Student: The target is the N-terminal region of a phage integrase from Pasteurellaceae: MRDLVYSVSVLCKHNKDGSFGTAAERHKSLKSAMQAISDAGYGIRDVKQLKGKHIRFLVEKWKSDPNLSIGTIKNRMSHLRWLAERIGNPRIVERSNSSYAIKNRKYVDNIPIKLKTSLWSV

The starting nanobody is: QVQLVESGGGLVQAGGSLRLSCAASGRSLFLFNIGWFRQAPGKEREIVGAINSLFGTTYYADSVRGRVTISRDYAQNTVYLQMNSLKPEDTAVYYCAAILAGNARNFLNQESYDYWGQGTQVTVSS

Here is the predicted structure of the unmutated complex.
């Protein structure tokens, strides 16, 4: 059982930064995110294999969900940045949430050209 | 794991319009790239267009460019093919097909698609 969800769980158990509640919420959020990546058919099994395209997939998934608040999405982005730091590759997450157009929930034409190009190369 | 059902086909006069639907069940559409294909009698199946369901990016074959639009409705878990200015040569069985978004295969190639609907007949009379 060495899948992406297992990989992130091991990392979270070895890195319990912050309060107990903060670490638990981060762990739950990241497991869900890794499951979503696996469900979409990306063939990675280790969090160290995460790339910018996996992050863009997650963001667009969350933006398309009418039941998720912008605040929740931003909180999940902070968890992804924490993860990117812990795997030694902070650059897989764009520094600013505005690069993902998080405030533009319903219209994808505002997707940056860089992000738009990577979506078809999946 | 995902089931696709096309609907909305029928008989229409040249110059008319139809909207085809591809209803998905079992899995959410945003996990997939969706292609629309058609097969006229005696001809090979060909792509009509495709959509990356997550990002909304679309592709249209030259034979239909400017006359068709692919759209999606996440609440209904459905992808649509709006066809306008229909011509007799558009007569075909139309299929929707799906491939997981994380798959690295060419979305223009019908062999890349793992899931297929049963098709809906479109007949354009002159």
């Amino acid at each position: 059982m060495r899948d992406l969800v297992y990989s992130v769980s091991v990392l979270c158990k070895h890195n319990k930064d912050g309060s107990f509640g903060t670490a638990a919420e981060r762990h739950k959020s990241l497991k869900s995110a890794m499951q979503a990546i696996s469900d979409a058919g990306y063939g990675i099994r280790d969090v160290k294999q995460l790339k910018g395209k996996h992050i863009r997939f997650l963001v667009e998934k969350w933006k398309s969900d009418p039941n998720l608040s912008i605040g929740t999405i931003k909180n999940r982005m902070s968890h992804l940045r924490w993860l990117a730091e812990r795997i030694g590759n902070p650059r897989i997450v764009e520094r600013s949430n505005s690069s993902y157009a998080i405030k533009n929930r319903k219209y994808v034409d505002n997707i940056p050209i860089k992000l738009k190009t990577s979506l078809w190369s999946v | 794991q995902v089931q696709l059902v096309e609907s909305g086909g029928g008989l229409v006069q040249a110059g008319g319009s139809l909207r085809l639907s591809c209803a998905a069940s079992g899995r959410s559409l945003f996990l997939f790239n969706i292609g629309w294909f058609r097969q006229a009698p005696g001809k090979e199946r060909e792509i009509v267009g495709a959509i990356n369901s997550l990002f909304g990016t679309t592709y249209y074959a030259d034979s239909v460019r400017g006359r068709v639009t692919i759209s999606r409705d996440y609440a209904q878990n459905t992808v649509y093919l709006q066809m306008n200015s229909l011509k007799p040569e558009d007569t075909a069985v139309y299929y929707c097909a799906a491939i997981l978004a994380g798959n690295a295969r060419n979305f223009l190639n019908q062999e890349s698609y793992d899931y297929w609907g049963q098709g809906t007949q479109v007949t354009v009379s002159s």

All structures and effects on binding discussed here are computed predictions, not measurements.

Tell me if changing binder Leu31 to Asn and Asn52 to Tyr, numbering sequentially along each chain, compromises predicted binding.

Tutor: No, predicted binding is about the same, so the starting design remains the reference, our best so far. In CDR1, Asn31 rests against target Asp39 and Ala40, as leucine does. In CDR2, Tyr52 gives up asparagine's contact with target Trp120. The pose shifts and binder Phe107 also leaves Trp120, suggesting those contacts are replaceable.

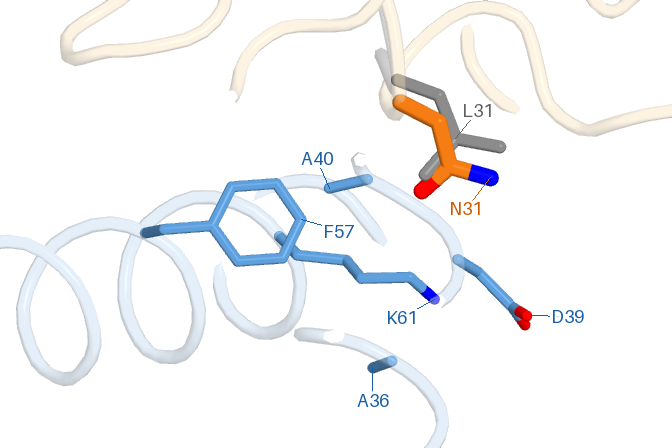
Leu31 to Asn is shown with the old side chain gray, the new one orange, and target residues, including Asp39 and Ala40, blue. Only one of the repeated predictions is pictured each time, with dashes for its possible hydrogen bonds; some don't hold up in repeat predictions, and the text doesn't count them.

Student: Is the mutant with Leu31 to Tyr and Leu54 to Val predicted to bind more strongly?

Tutor: Yes, it is predicted to bind far more strongly, and becomes the reference. Tyr31 keeps target Asp39 and Ala40 and also reaches Phe57 and Lys61. Val54, in CDR2, keeps target Phe57 and trades Lys61 for Glu60. Tyrosine's ring plausibly suits the neighboring phenyl ring and lysine's hydrocarbon stem, though either edit could contribute.

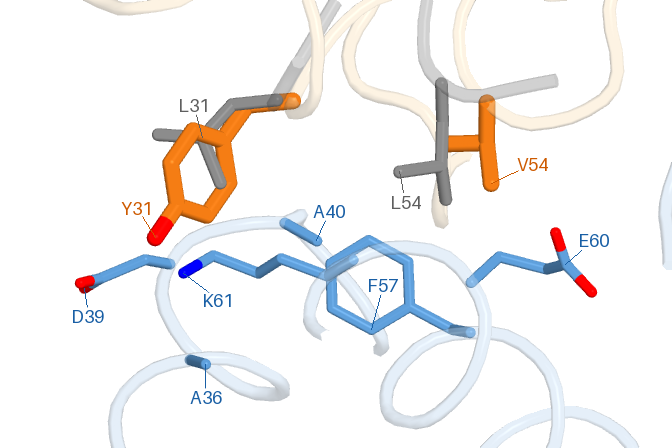
Leu31 to Tyr and Leu54 to Val appear with target Asp39, Ala40, Phe57, Glu60 and Lys61.

Student: Explain what Gly56 to Leu with Thr57 to His does to binding.

Tutor: Modelled binding is essentially unchanged, so neither CDR2 edit is kept. Leu56 grazes target Asp109 and Asn110, where glycine has no stable partner. Position 57 swaps a faint touch on target Trp120 for packing against Leu115. These contacts apparently add little.

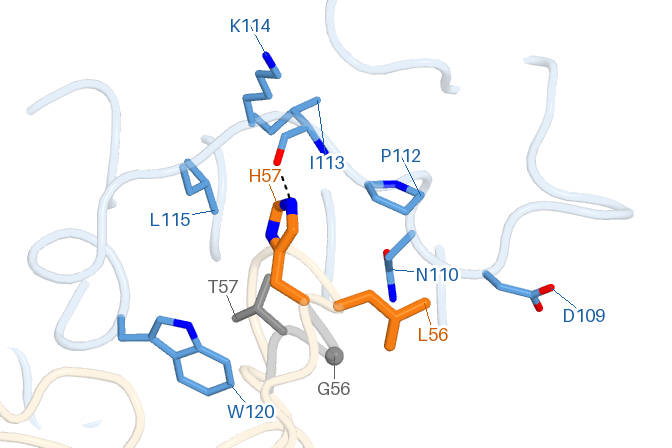
Gly56 to Leu and Thr57 to His appear with target Asp109, Asn110, Leu115 and Trp120.

Student: Tell me if Gly102 to Leu compromises binding.

Tutor: Yes, predicted binding is severely compromised, and glycine stays. The backbone of Gly102, in CDR3, hydrogen-bonds to the backbone of target Ala40. With leucine, the binder cannot be placed reliably. Such a close approach may leave no room for a side chain.

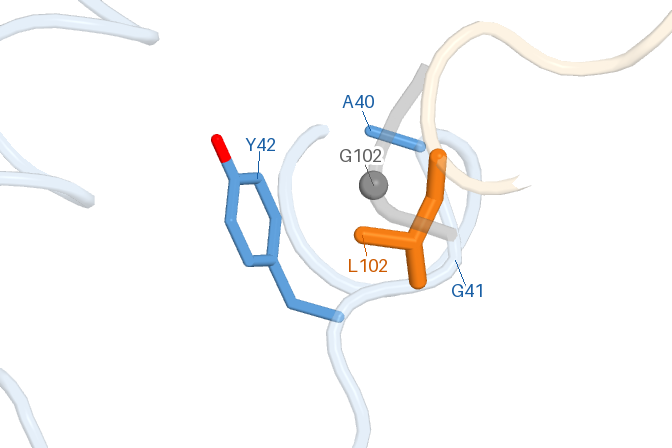
Gly102 to Leu is shown beside target Ala40, Gly41 and Tyr42.

Student: Is the Gly102 to Asp mutant predicted to bind more strongly?

Tutor: No, it is predicted to bind far more weakly, and is dropped. No dependable pose emerges to preserve the bond to target Ala40. Since greasy and charged replacements both fare badly, glycine's tiny size or backbone freedom probably matters.

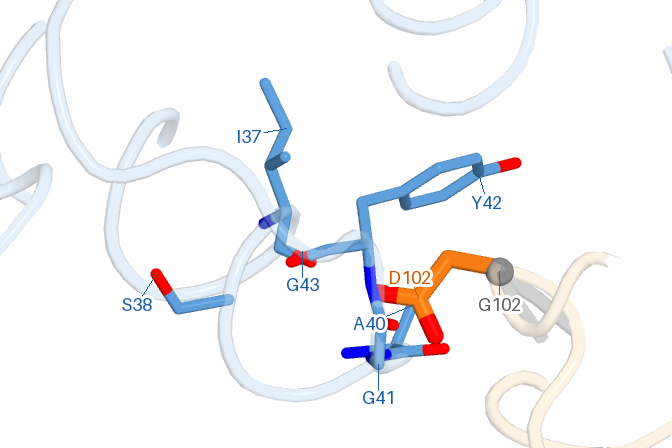
Gly102 to Asp is overlaid on the reference pose near target Ala40, Gly41 and Tyr42.

Student: Explain what Ala101 to Tyr with Gly102 to Tyr does to binding.

Tutor: It greatly impairs computed binding, so the reference stands. Both original residues make backbone hydrogen bonds with target Ala40, whereas the mutant's placement is uncertain. Two rings may crowd the loop, though losing Gly102 could be enough.

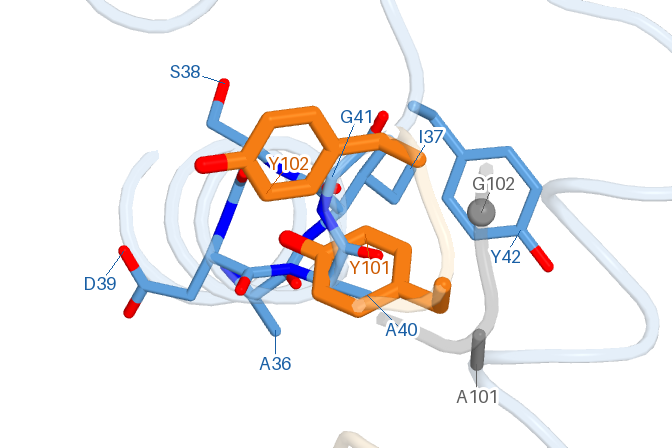
Ala101 to Tyr and Gly102 to Tyr are overlaid on the reference pose near target Ala40 and Tyr42.

Student: Tell me if combining Phe30 to Tyr, Tyr31 to Arg and Ala50 to Ser compromises binding.

Tutor: Yes, predicted binding falls sharply, and none is kept. In the reference, Phe30 meets target Ser64, Ala50 meets target Trp120, and Tyr31 spans the patch from Asp39 to Lys61. The mutant has no trustworthy pose. Arginine's positive charge may be unwelcome beside target Lys61, but the three effects cannot be separated.

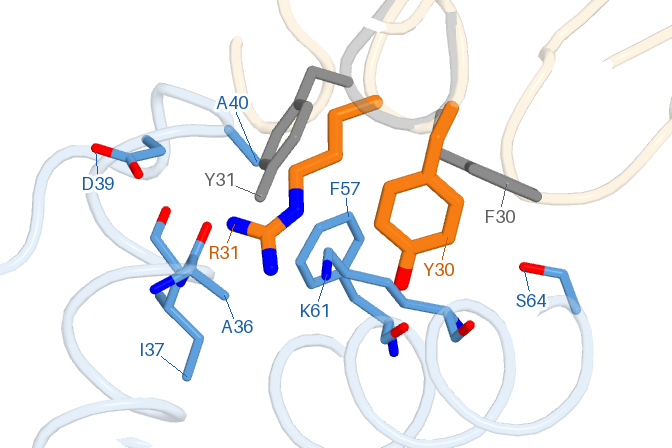
Phe30 to Tyr and Tyr31 to Arg are overlaid on the reference pose near target Phe57, Lys61 and Ser64.

Student: Is the mutant with Phe30 to Trp, Ala101 to Val and Ala104 to Glu predicted to bind more strongly?

Tutor: Yes, stronger binding is predicted, making this the reference. Where Ala104 has no lasting contact, Glu104 forms a salt bridge with target Lys53 and leans on Val122. Position 101 goes from a backbone bond with target Ala40 to packing against Ala40, Tyr42 and Phe57, a hydrophobic surface suited to valine. Position 30 leaves target Ser64 and only brushes Phe57. The CDR3 contacts offer the likeliest explanation, although no edit is tested alone.

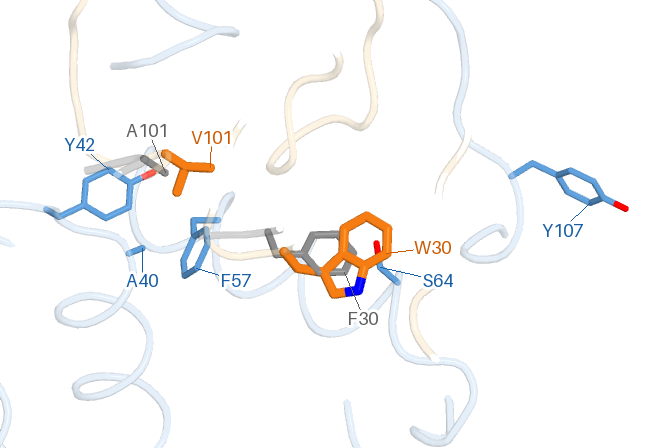
Ala101 to Val and Phe30 to Trp appear with target Ala40, Tyr42, Phe57 and Ser64.

Student: Explain what Phe55 to Tyr with Phe107 to Leu does to binding.

Tutor: It enhances predicted binding, and both edits join the reference. Position 55 still lies against target Arg56, and 107 against Trp120. The pose shifts: binder Trp30 gains target Glu60, while binder Asn33 loses Trp120 and Val101 loses Ala40. These exchanges don't clearly explain the gain.

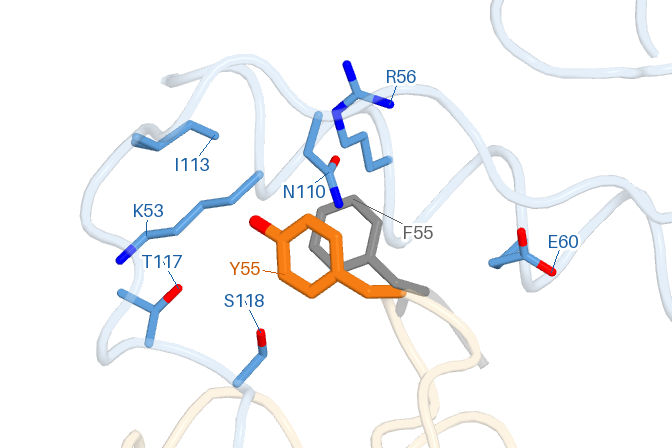
Phe55 to Tyr is shown with target Lys53, Arg56 and Glu60.

Student: Tell me if Ser28 to Lys compromises binding.

Tutor: It doesn't; it strengthens modelled binding and is carried forward. Neither residue at this CDR1 position holds a consistent target contact. The binder shifts, moving its Trp30 from target Glu60 to Asp65, so the benefit may be indirect.

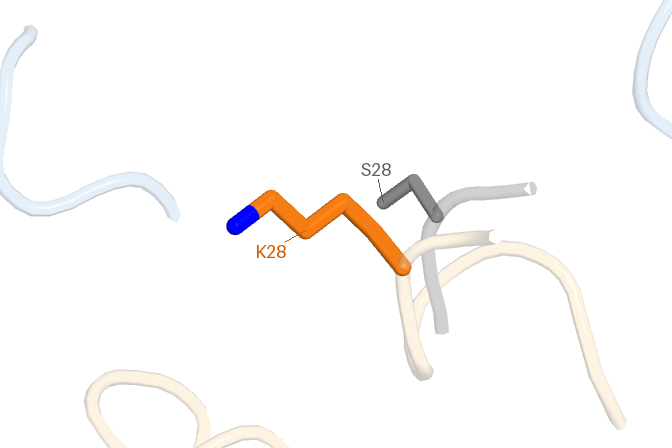
Ser28 to Lys is shown with no target residue near enough to draw.

Student: Is the Tyr55 to Glu mutant predicted to bind more strongly?

Tutor: No, the prediction is comparable, and Tyr55 stays. Glutamate loses tyrosine's packing against target Arg56 and, despite its opposite charge, forms no stable salt bridge there. That ring contact therefore seems dispensable.

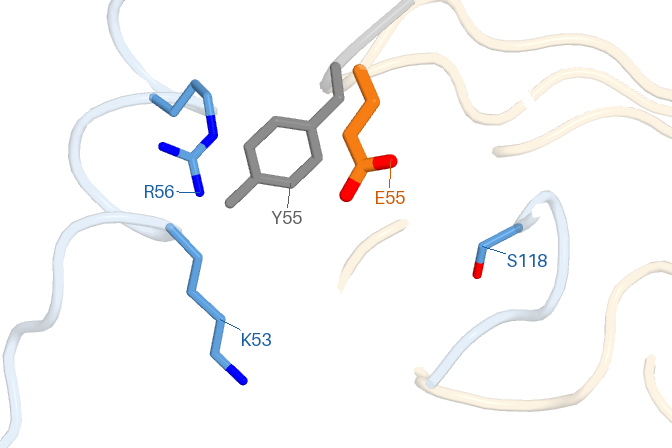
Tyr55 to Glu is shown with target Lys53, Arg56 and Ser118.

Student: Explain what Tyr31 to Leu with Asn103 to Ser does to binding.

Tutor: It greatly impairs predicted binding, so both edits are discarded. In a different pose, Leu31 retains target Lys61 but loses Asp39, Ala40 and Phe57. Ser103 loses asparagine's light touch on target Ala40 and Gly41. This fits an important role for the tyrosine ring, though serine may share responsibility.

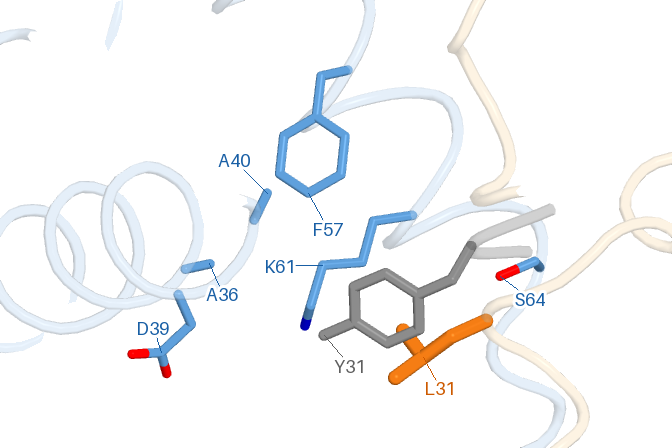
Tyr31 to Leu is shown with target Asp39, Ala40, Phe57 and Lys61.

Student: Tell me if Asn52 to Glu with Asn103 to Gln compromises binding.

Tutor: No, computed binding is intact but about level, so the reference holds. Position 52 goes from grazing target Leu119 to resting on Trp120, while Gln103 skims Ala40 and Gly41 like asparagine. A shifted pose adds packing for binder Val54, Tyr55 and Leu107. Framework Arg72 loses its backbone bond to target Asp109 but escapes the like charge of Lys106. Gains and losses may cancel.

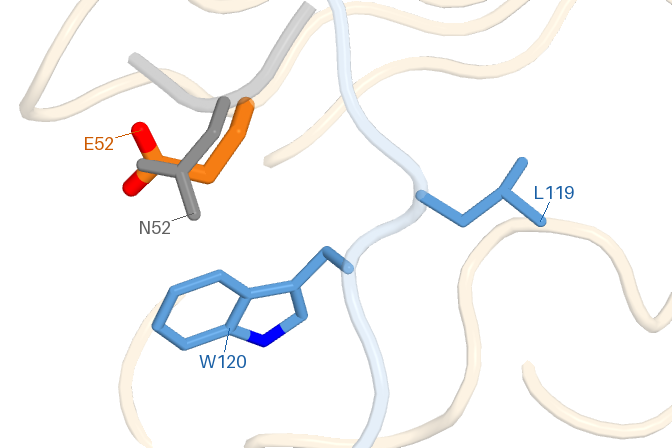
Asn52 to Glu is shown beside target Leu119 and Trp120.

Student: Is the Tyr31 to Trp mutant predicted to bind more strongly?

Tutor: No, far weaker binding is predicted, and Tyr31 stays. Tryptophan touches all of tyrosine's partners plus target Ala36, but the binder adopts a different pose. Its larger ring or missing hydroxyl may upset the overall fit, so touching more residues need not help.

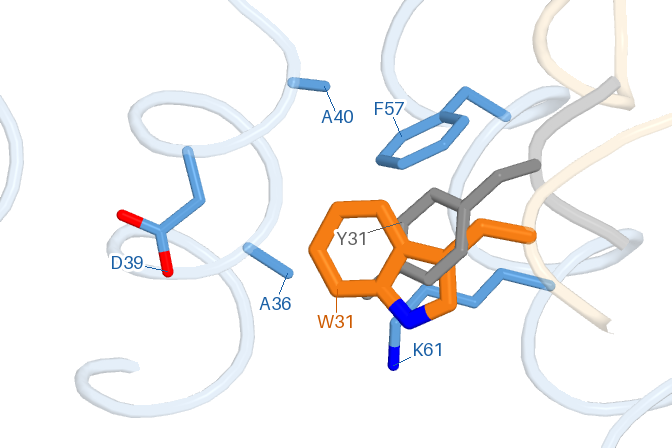
Tyr31 to Trp is shown with target Ala36, Asp39, Ala40, Phe57 and Lys61.

Student: Explain what Tyr55 to His with Tyr59 to Phe does to binding.

Tutor: It severely impairs expected binding, and neither edit is kept. In the reference, Tyr55 lies against target Arg56 and Tyr59 against Leu119; the mutant has no reliable placement. Since position 55 tolerates glutamate, losing Tyr59's hydroxyl may matter, or histidine may be specifically unsuitable. The contacts don't settle it.

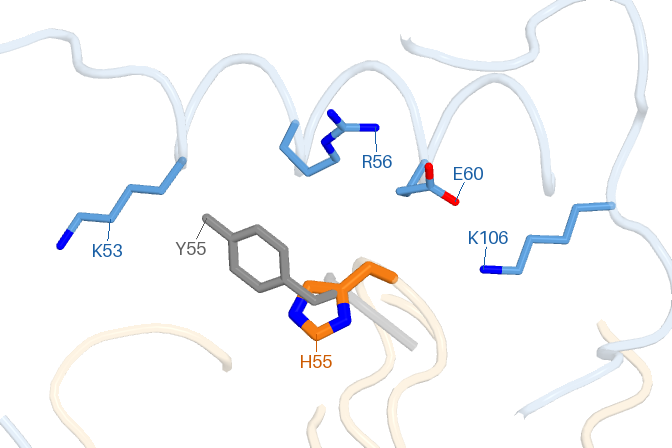
Tyr55 to His is overlaid on the reference pose near target Lys53, Arg56, Glu60 and Lys106.

Student: Which design comes out best overall?

Tutor: The one carrying Ser28 to Lys, Phe30 to Trp, Leu31 to Tyr, Leu54 to Val, Phe55 to Tyr, Ala101 to Val, Ala104 to Glu and Phe107 to Leu. It has a confidently modelled interface and is predicted to bind far better than the start: QVQLVESGGGLVQAGGSLRLSCAASGRKLWYFNIGWFRQAPGKEREIVGAINSVYGTTYYADSVRGRVTISRDYAQNTVYLQMNSLKPEDTAVYYCAAILVGNERNLLNQESYDYWGQGTQVTVSS

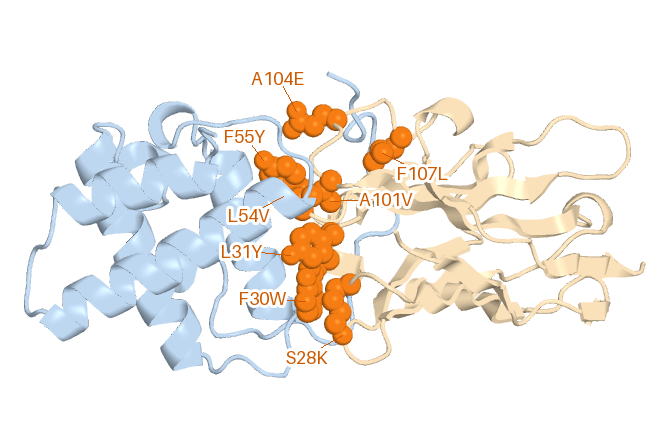
The whole final complex shows the target pale blue, the binder pale orange, and side chains differing from the start as orange spheres.

Student: What does this target want from a binder?

Tutor: The predictions favor a close fit around target Ala40 and Phe57. The clearest preferences are tyrosine at binder position 31, covering both along with Asp39 and Lys61, and glycine at 102, bonding to Ala40's backbone. With support only from combined edits, they also favor compact hydrophobic valines at 54 and 101 against target Phe57, and an acidic residue at 104 opposite Lys53.

Around this core, binder Arg27 hydrogen-bonds to target Asp39's backbone, Trp30 covers target Lys61, Ser64 and Asp65, and Tyr59 meets target Leu119. Framework Arg72 and Tyr74 make backbone bonds to target Asp109 and Tyr107. Binder Lys28 is favored without a steady contact, while positions 52, 56 and 57 appear tolerant.

The predictions argue against adding a side chain at 102, replacing Tyr31 even with a larger aromatic, and pairing His55 with Phe59.